Designing a minibinder against a Leptospira HPt domain protein

The target is a Leptospira protein containing an HPt (histidine phosphotransfer) domain. The site is mostly helical, with a short stretch of loop, and mixes hydrophobic side chains with charged and polar ones.

The target sequence, which may be one domain of the full protein: MHLLIDWSRIESLVDMNDPEDQAWLKEMIASLLENMATRVENLDRLMLSKDPKDLQSELHQIKGVAANFGLAALSEVVIKAEALVKAGDVETSILEGKKFQGFGNPQNWNSKINSLRR

The starting minibinder, 81 residues long: MKLRKLFRHLYRRARQRVVGAKLLAGADGRSYLAIELEDGSWTYAALGAPPSAEPRTMTADEVDRFPSQRLDLESLKRRVR

Folding the sequences together gives this model.
């Protein structure tokens, strides 16, 4: 999965000309990638249990990450998956949610965000 | 104020121990930084708020209604200085 970042959202979070903000951004990106790996593991578990409340709660959290970091592809997927589980279609929500598996893998993030991780 | 300075602004004004932090996605398209106090209440402000802005408060139930991302509090605390 190829991830695109809306850098205007990132620039609203950090001053790209401030070295302390740049250092913090690198830490935040590393934390984001680790958190996304955990989120994917949680979703894999929830796809097996098919608990609609827990699935909806996890999708709600992922939606926040996507909105705040400008992850448009993730936003599209999570909005669709959340709408499906809210409508009671847990199985189709799970099928849509399989697209999240790529977000836990750093190789699928664009080169800009990966370079800041370091 | 952007995120690091906004955290410092809220953290320095907190009258209780800070036990958590979230970045909230508002329906208005704005992002909000919220810090969790030890009594379970939250103080918050919008990204872009001026240094003169007064932090506002919310209950835990109000915070839970936002799509949100938990932030690494220890990472934020290291950058307060």
């Amino acid at each position: 999965m190829h991830l695109l970042i809306d850098w205007s959202r990132i620039e609203s979070l950090v001053d790209m000309n401030d070295p302390e903000d740049q250092a913090w951004l690198k830490e935040m990106i590393a934390s984001l990638l680790e958190n996304m790996a955990t989120r994917v593991e949680n979703l894999d578990r929830l796809m097996l249990s098919k608990d609609p409340k827990d699935l909806q709660s996890e999708l709600h959290q992922i939606k926040g990450v996507a909105a705040n970091f400008g992850l448009a592809a993730l936003s599209e997927v999570v909005i669709k998956a959340e709408a499906l589980v809210k409508a009671g279609d847990v199985e189709t929500s799970i099928l849509e949610g399989k697209k999240f598996q790529g977000f836990g893998n750093p190789q699928n993030w664009n080169s800009k965000i990966n370079s800041l991780r370091r | 104020m952007k995120l690091r300075k906004l955290f410092r602004h809220l953290y320095r004004r907190a009258r209780q121990r800070v036990v958590g932090a979230k970045l909230l996605a508002g329906a208005d398209g704005r992002s909000y930084l919220a810090i969790e106090l030890e009594d379970g209440s939250w103080t918050y402000a919008a990204l872009g708020a001026p240094p003169s802005a007064e932090p506002r408060t919310m209950t835990a139930d109000e915070v839970d209604r936002f799509p949100s991302q938990r932030l690494d509090l220890e990472s934020l605390k290291r950058r307060v200085r």

All structures and outcomes here are computed rather than measured, with each edit's effect inferred from how a model rates the predicted interface.

At the start, binder residues K2, L3 and R4 lie along the target from E11 to W24. The binder's third helix meets target W24 and E27, while binder positions 66 to 69 face the target helix that carries H60 through F69. Each variant is built on the best design so far, the incumbent, and ranked against it.

K to Y at position 5 is predicted to bind about as well as the incumbent. The lysine, in the binder's first helix, only grazes target D18, and the tyrosine finds no lasting partner. There seems to be little at stake for either side chain.

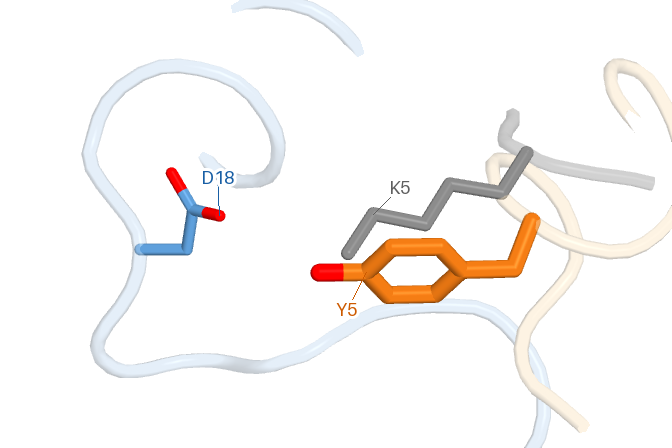
K to Y at position 5 near target D18, with the old side chain in gray, the new one in orange and the target in blue. These views use one predicted model apiece and draw its polar contacts as dashes; a bond that most other predictions lack is treated as absent in the text.

The variant with A to R at position 25 and P to A at position 67 looks like neither a better nor a worse binder in the model. The arginine rests against target A67 and N68, but brings its positive charge near target R9. The alanine keeps contact with target H60 and gives up the proline's contact with K63. With some backbone hydrogen bonds also gone, gains and losses may cancel.

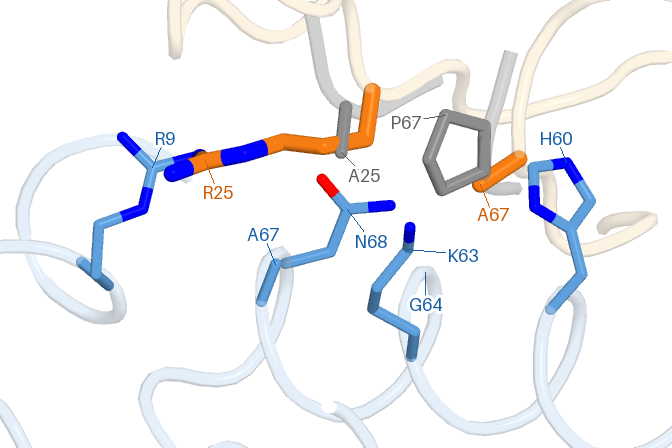
A to R at position 25 and P to A at position 67, with target R9, H60, K63, A67 and N68.

For K to L at position 2 with K to N at position 5, the computed verdict is neutral for binding. Binder K2 hydrogen bonds to the backbone of target E11 and V14 and lies along L13 to D15, whereas leucine touches only V14. The asparagine makes no stable contact. The lysine's hydrogen bonds appear dispensable, though new packing elsewhere may compensate.

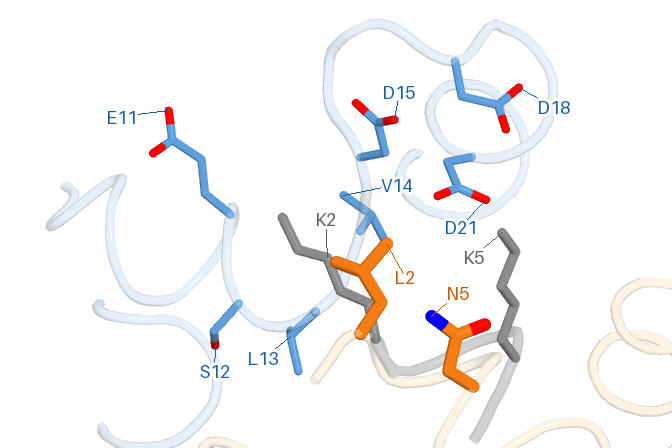
K to L at position 2 and K to N at position 5, with target E11 to D15, D18 and D21.

R to L at position 65 performs on par with the incumbent in the prediction. The arginine, in the binder's second helix, hardly reaches target H60. The leucine hydrogen bonds to that histidine through its backbone, an interaction that needs no particular side chain.

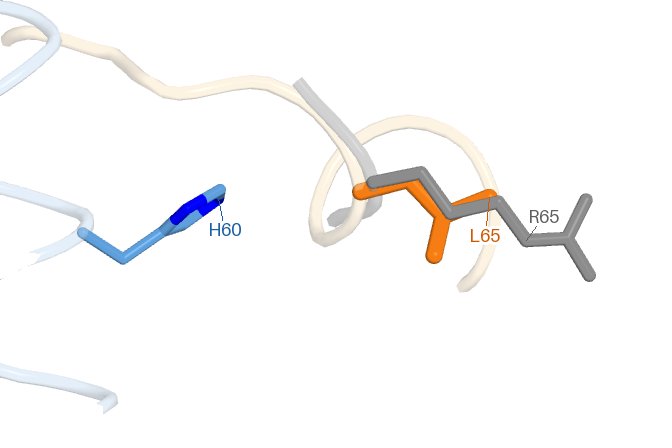
R to L at position 65, beside target H60.

L to H at position 24 plus A to T at position 25 gives predicted binding equivalent to the incumbent's. Both sit in the binder's first strand, where position 24 stays at the fringe of target N68. The threonine hydrogen bonds to target R9 and N68 and touches A67, but binder S31 loses its own bond to target N68. One polar partner may simply be replacing another.

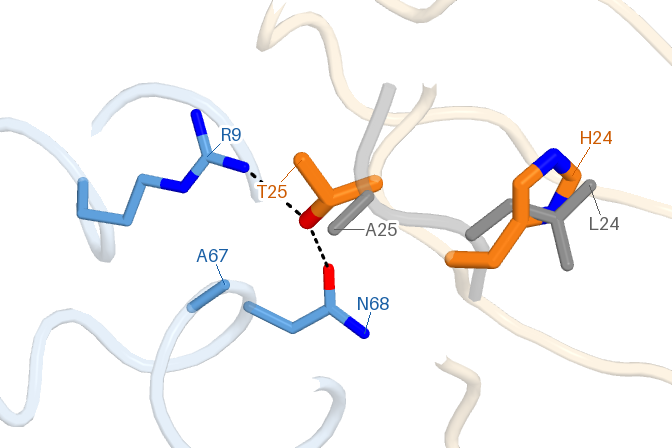
L to H at position 24 and A to T at position 25, with target R9, A67 and N68.

As modelled, G to E at position 29 looks no better and no worse than the incumbent. This residue in the second strand bonds to target R9 through its backbone before and after the edit. Glutamate could in principle pair with that arginine, but no salt bridge appears.

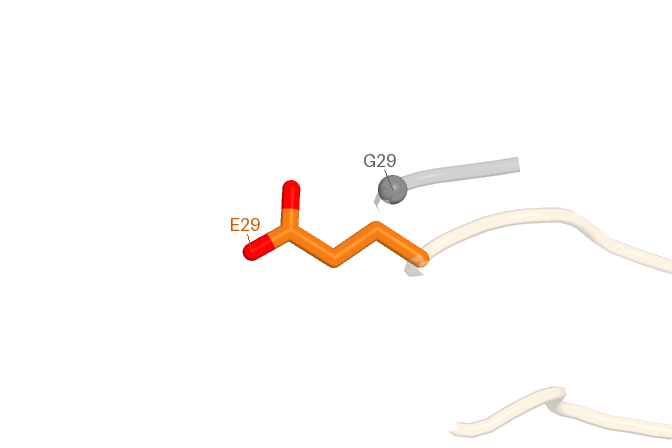
G to E at position 29, with no target residue near enough to draw.

L to K at position 3 with L to I at position 23 is predicted to be strongly destabilizing for binding. In the incumbent, binder L3 nestles against target L13 and W24 and shares a backbone hydrogen bond with L13, while binder L23 contacts target N68. The model cannot place the variant reliably, so there are no new contacts to read. Putting a charge on a hydrophobic patch is a plausible cause, but the isoleucine's effect cannot be separated out.

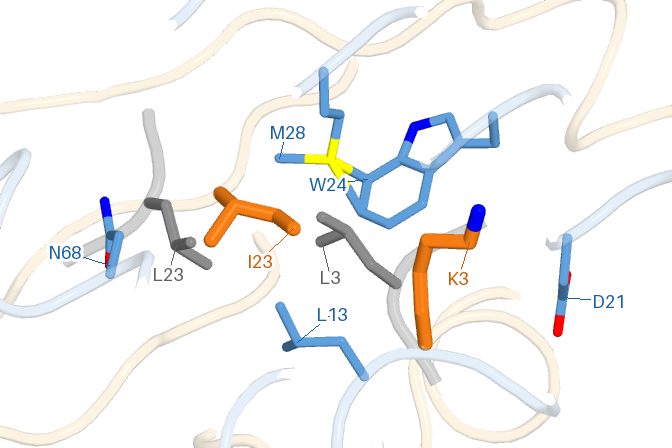
L to K at position 3 and L to I at position 23, with target L13, D21, W24, M28 and N68.

Against the target, S to D at position 68 is expected to perform on par with the incumbent. The serine's hydrogen bond to target Q61 disappears, and the aspartate only skims Q61 and V65. That bond apparently contributes little.

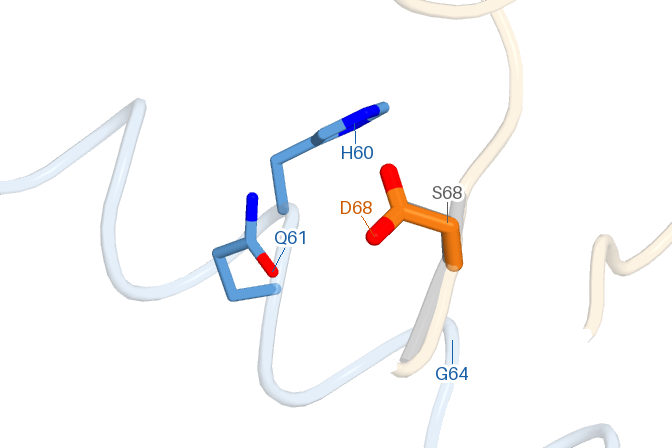
S to D at position 68, with target H60, Q61 and G64.

Q to Y at position 69 is predicted to bind far more strongly than the incumbent. The glutamine, in the binder's fifth strand, lies against target V65 and F69. Tyrosine keeps those contacts, extends to target L32 and N35, and hydrogen bonds to the L32 backbone. Its ring probably suits this largely hydrophobic surface between helices, while its hydroxyl offers a polar tip. Although binder L23 and S31 lose their hydrogen bonds to target N68, this variant becomes the incumbent.

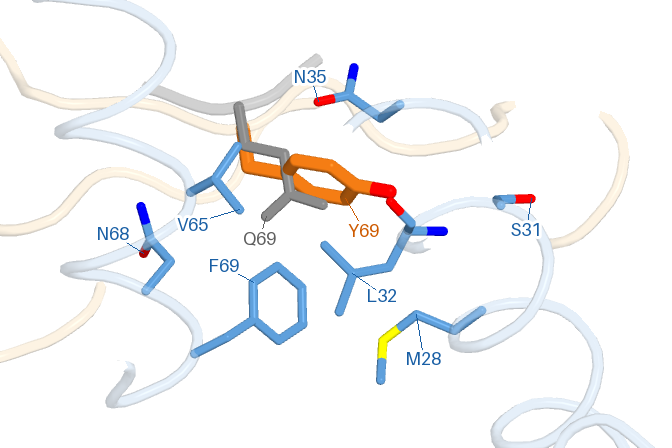
Q to Y at position 69, among target residues including L32, N35, V65 and F69.

With Y69 carried forward, R to E at position 79 looks like an equally good binder in the model. The arginine, in the third helix, touches target A23 and W24 and forms a salt bridge with E27. Glutamate loses these and sits near the similarly charged target E20. Binder R4 meanwhile gains a salt bridge to that same E20, which may offset the cost. The incumbent stays.

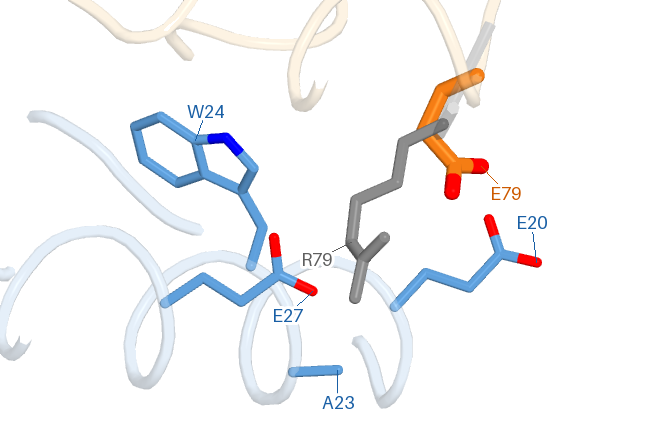
R to E at position 79, with target E20, A23, W24 and E27.

For R to T at position 4 with L to R at position 23, the computed verdict is destabilizing for binding. Threonine hydrogen bonds to target D21 but cannot reproduce the old arginine's salt bridges to D18 and D21. The new arginine at binder position 23 adds hydrogen bonds to target S12 and the backbone of R9 and N68, yet it also approaches the positive charge of R9. Lost attraction, added repulsion or both could be responsible.

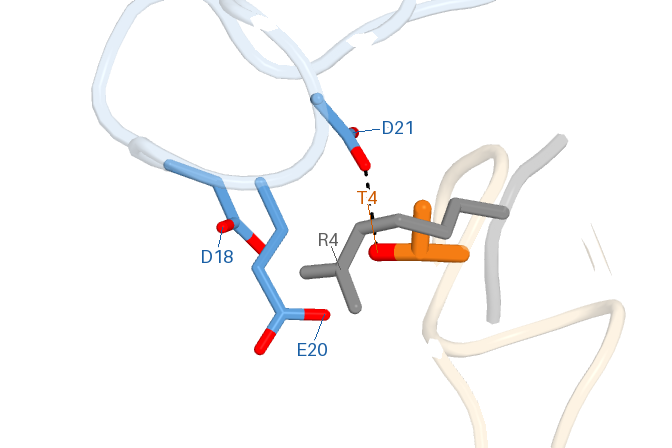
R to T at position 4, with target D18, E20 and D21.

The variant with L to F at position 24 and G to R at position 29 is modelled as performing level with the incumbent. Before and after, position 24 only brushes target N68, and position 29 does the same with target R9. The larger side chains seem to find nothing more to hold.

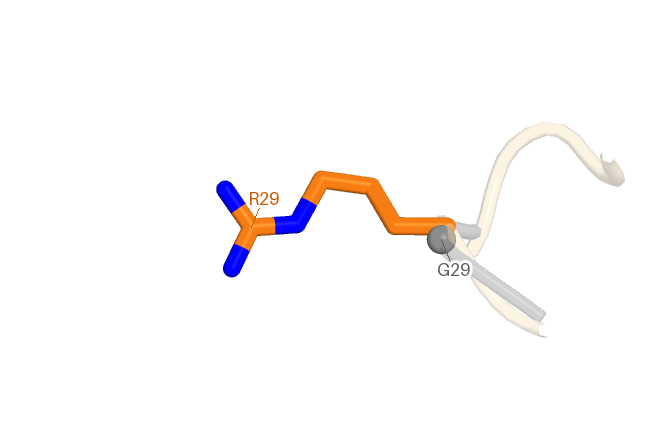
G to R at position 29, with no target residue within drawing range.

L to W at position 3 plus Y to H at position 69 gives far weaker predicted binding than the incumbent. Tryptophan keeps the leucine's contacts and adds target M28. Histidine still meets target N35, V65 and F69, but loses both the packing and the hydrogen bond at L32. Its shorter reach is a likely contributor, since glutamine also missed that residue. The bulky tryptophan may carry its own cost, however, and this pair cannot settle the question.

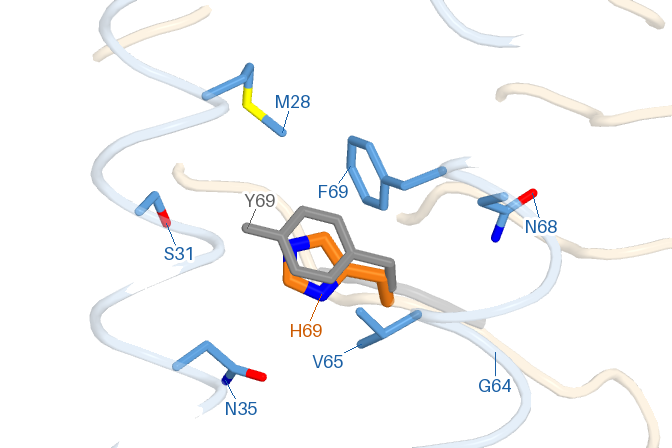
Y to H at position 69, among target residues including N35, V65 and F69.

The variant with L to V at position 47 and R to S at position 79 looks like a better binder in the prediction. The valine, in a binder loop, settles against target L13, which the leucine scarcely reached. The serine keeps contact with target W24 but drops the salt bridge to E27. Elsewhere, binder R4 and K5 gain salt bridges to target E20 and D18, respectively. The smaller side chains may let the binder seat more comfortably, though neither can take sole credit. Both edits join Y69 in the new incumbent.

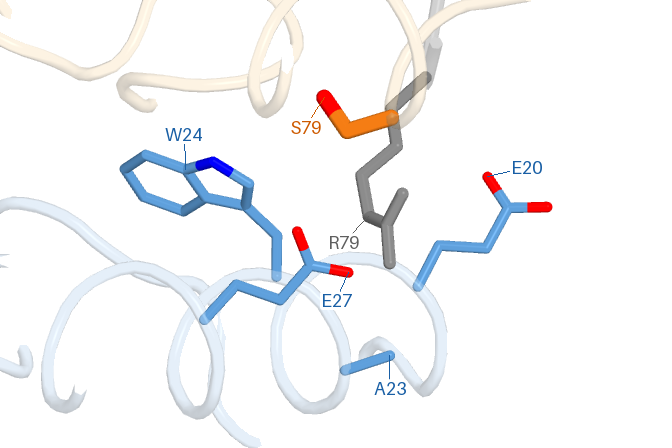
R to S at position 79, with target E20, A23, W24 and E27.

R to K at position 78 is computed to be neutral for binding. The arginine forms a salt bridge with target E27, while lysine, despite its equal charge, holds no steady contact. As at position 79, pairing with this glutamate seems optional.

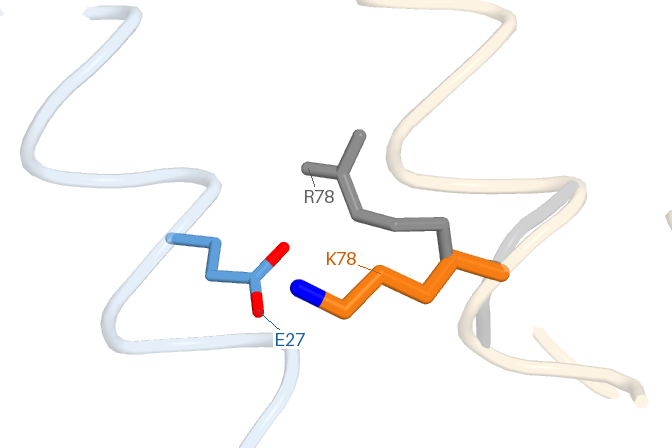
R to K at position 78, beside target E27.

K to Y at position 2 is predicted to perform on par with the incumbent. Tyrosine covers the same stretch of target, S12 to D15, without the lysine's hydrogen bond to the E11 backbone. Together with the earlier leucine, this suggests a tolerant position.

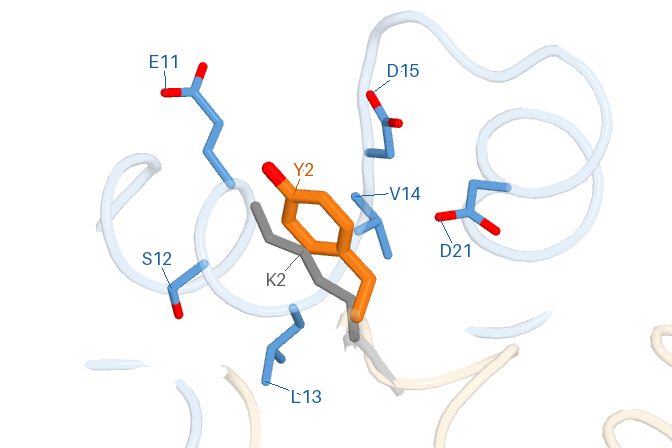
K to Y at position 2, with target E11 to D15 and D21.

The best design overall carries Q to Y at position 69, L to V at position 47 and R to S at position 79. It ranks far above the start, and its interface is predicted with confidence.

Its sequence: MKLRKLFRHLYRRARQRVVGAKLLAGADGRSYLAIELEDGSWTYAAVGAPPSAEPRTMTADEVDRFPSYRLDLESLKRSVR

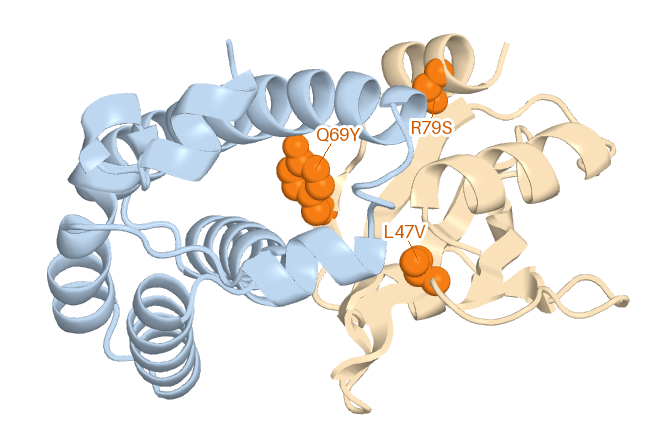
The final complex, with the target in pale blue, the binder in pale orange and the side chains that differ from the start as orange spheres.

The predictions most clearly favor tyrosine at binder position 69, where it can lie against target V65 and F69 and still reach L32 and its backbone. They also favor hydrophobic cover for target L13 and W24, supplied in the best design by binder L3, L23, V47 and L76, with the valine's benefit seen only alongside a small serine at position 79. Arginine at binder position 4 is worth keeping opposite the target's acidic D18, E20 and D21. Binder positions 2, 5, 24, 25, 29, 65, 67, 68 and 78 accept the substitutions tried with little predicted effect.

The warnings all come from paired edits, so each is tentative. The predictions argue against a charged or very bulky residue at binder position 3, losing the positive charge at position 4, isoleucine or arginine at position 23, and a ring at position 69 too short to reach target L32.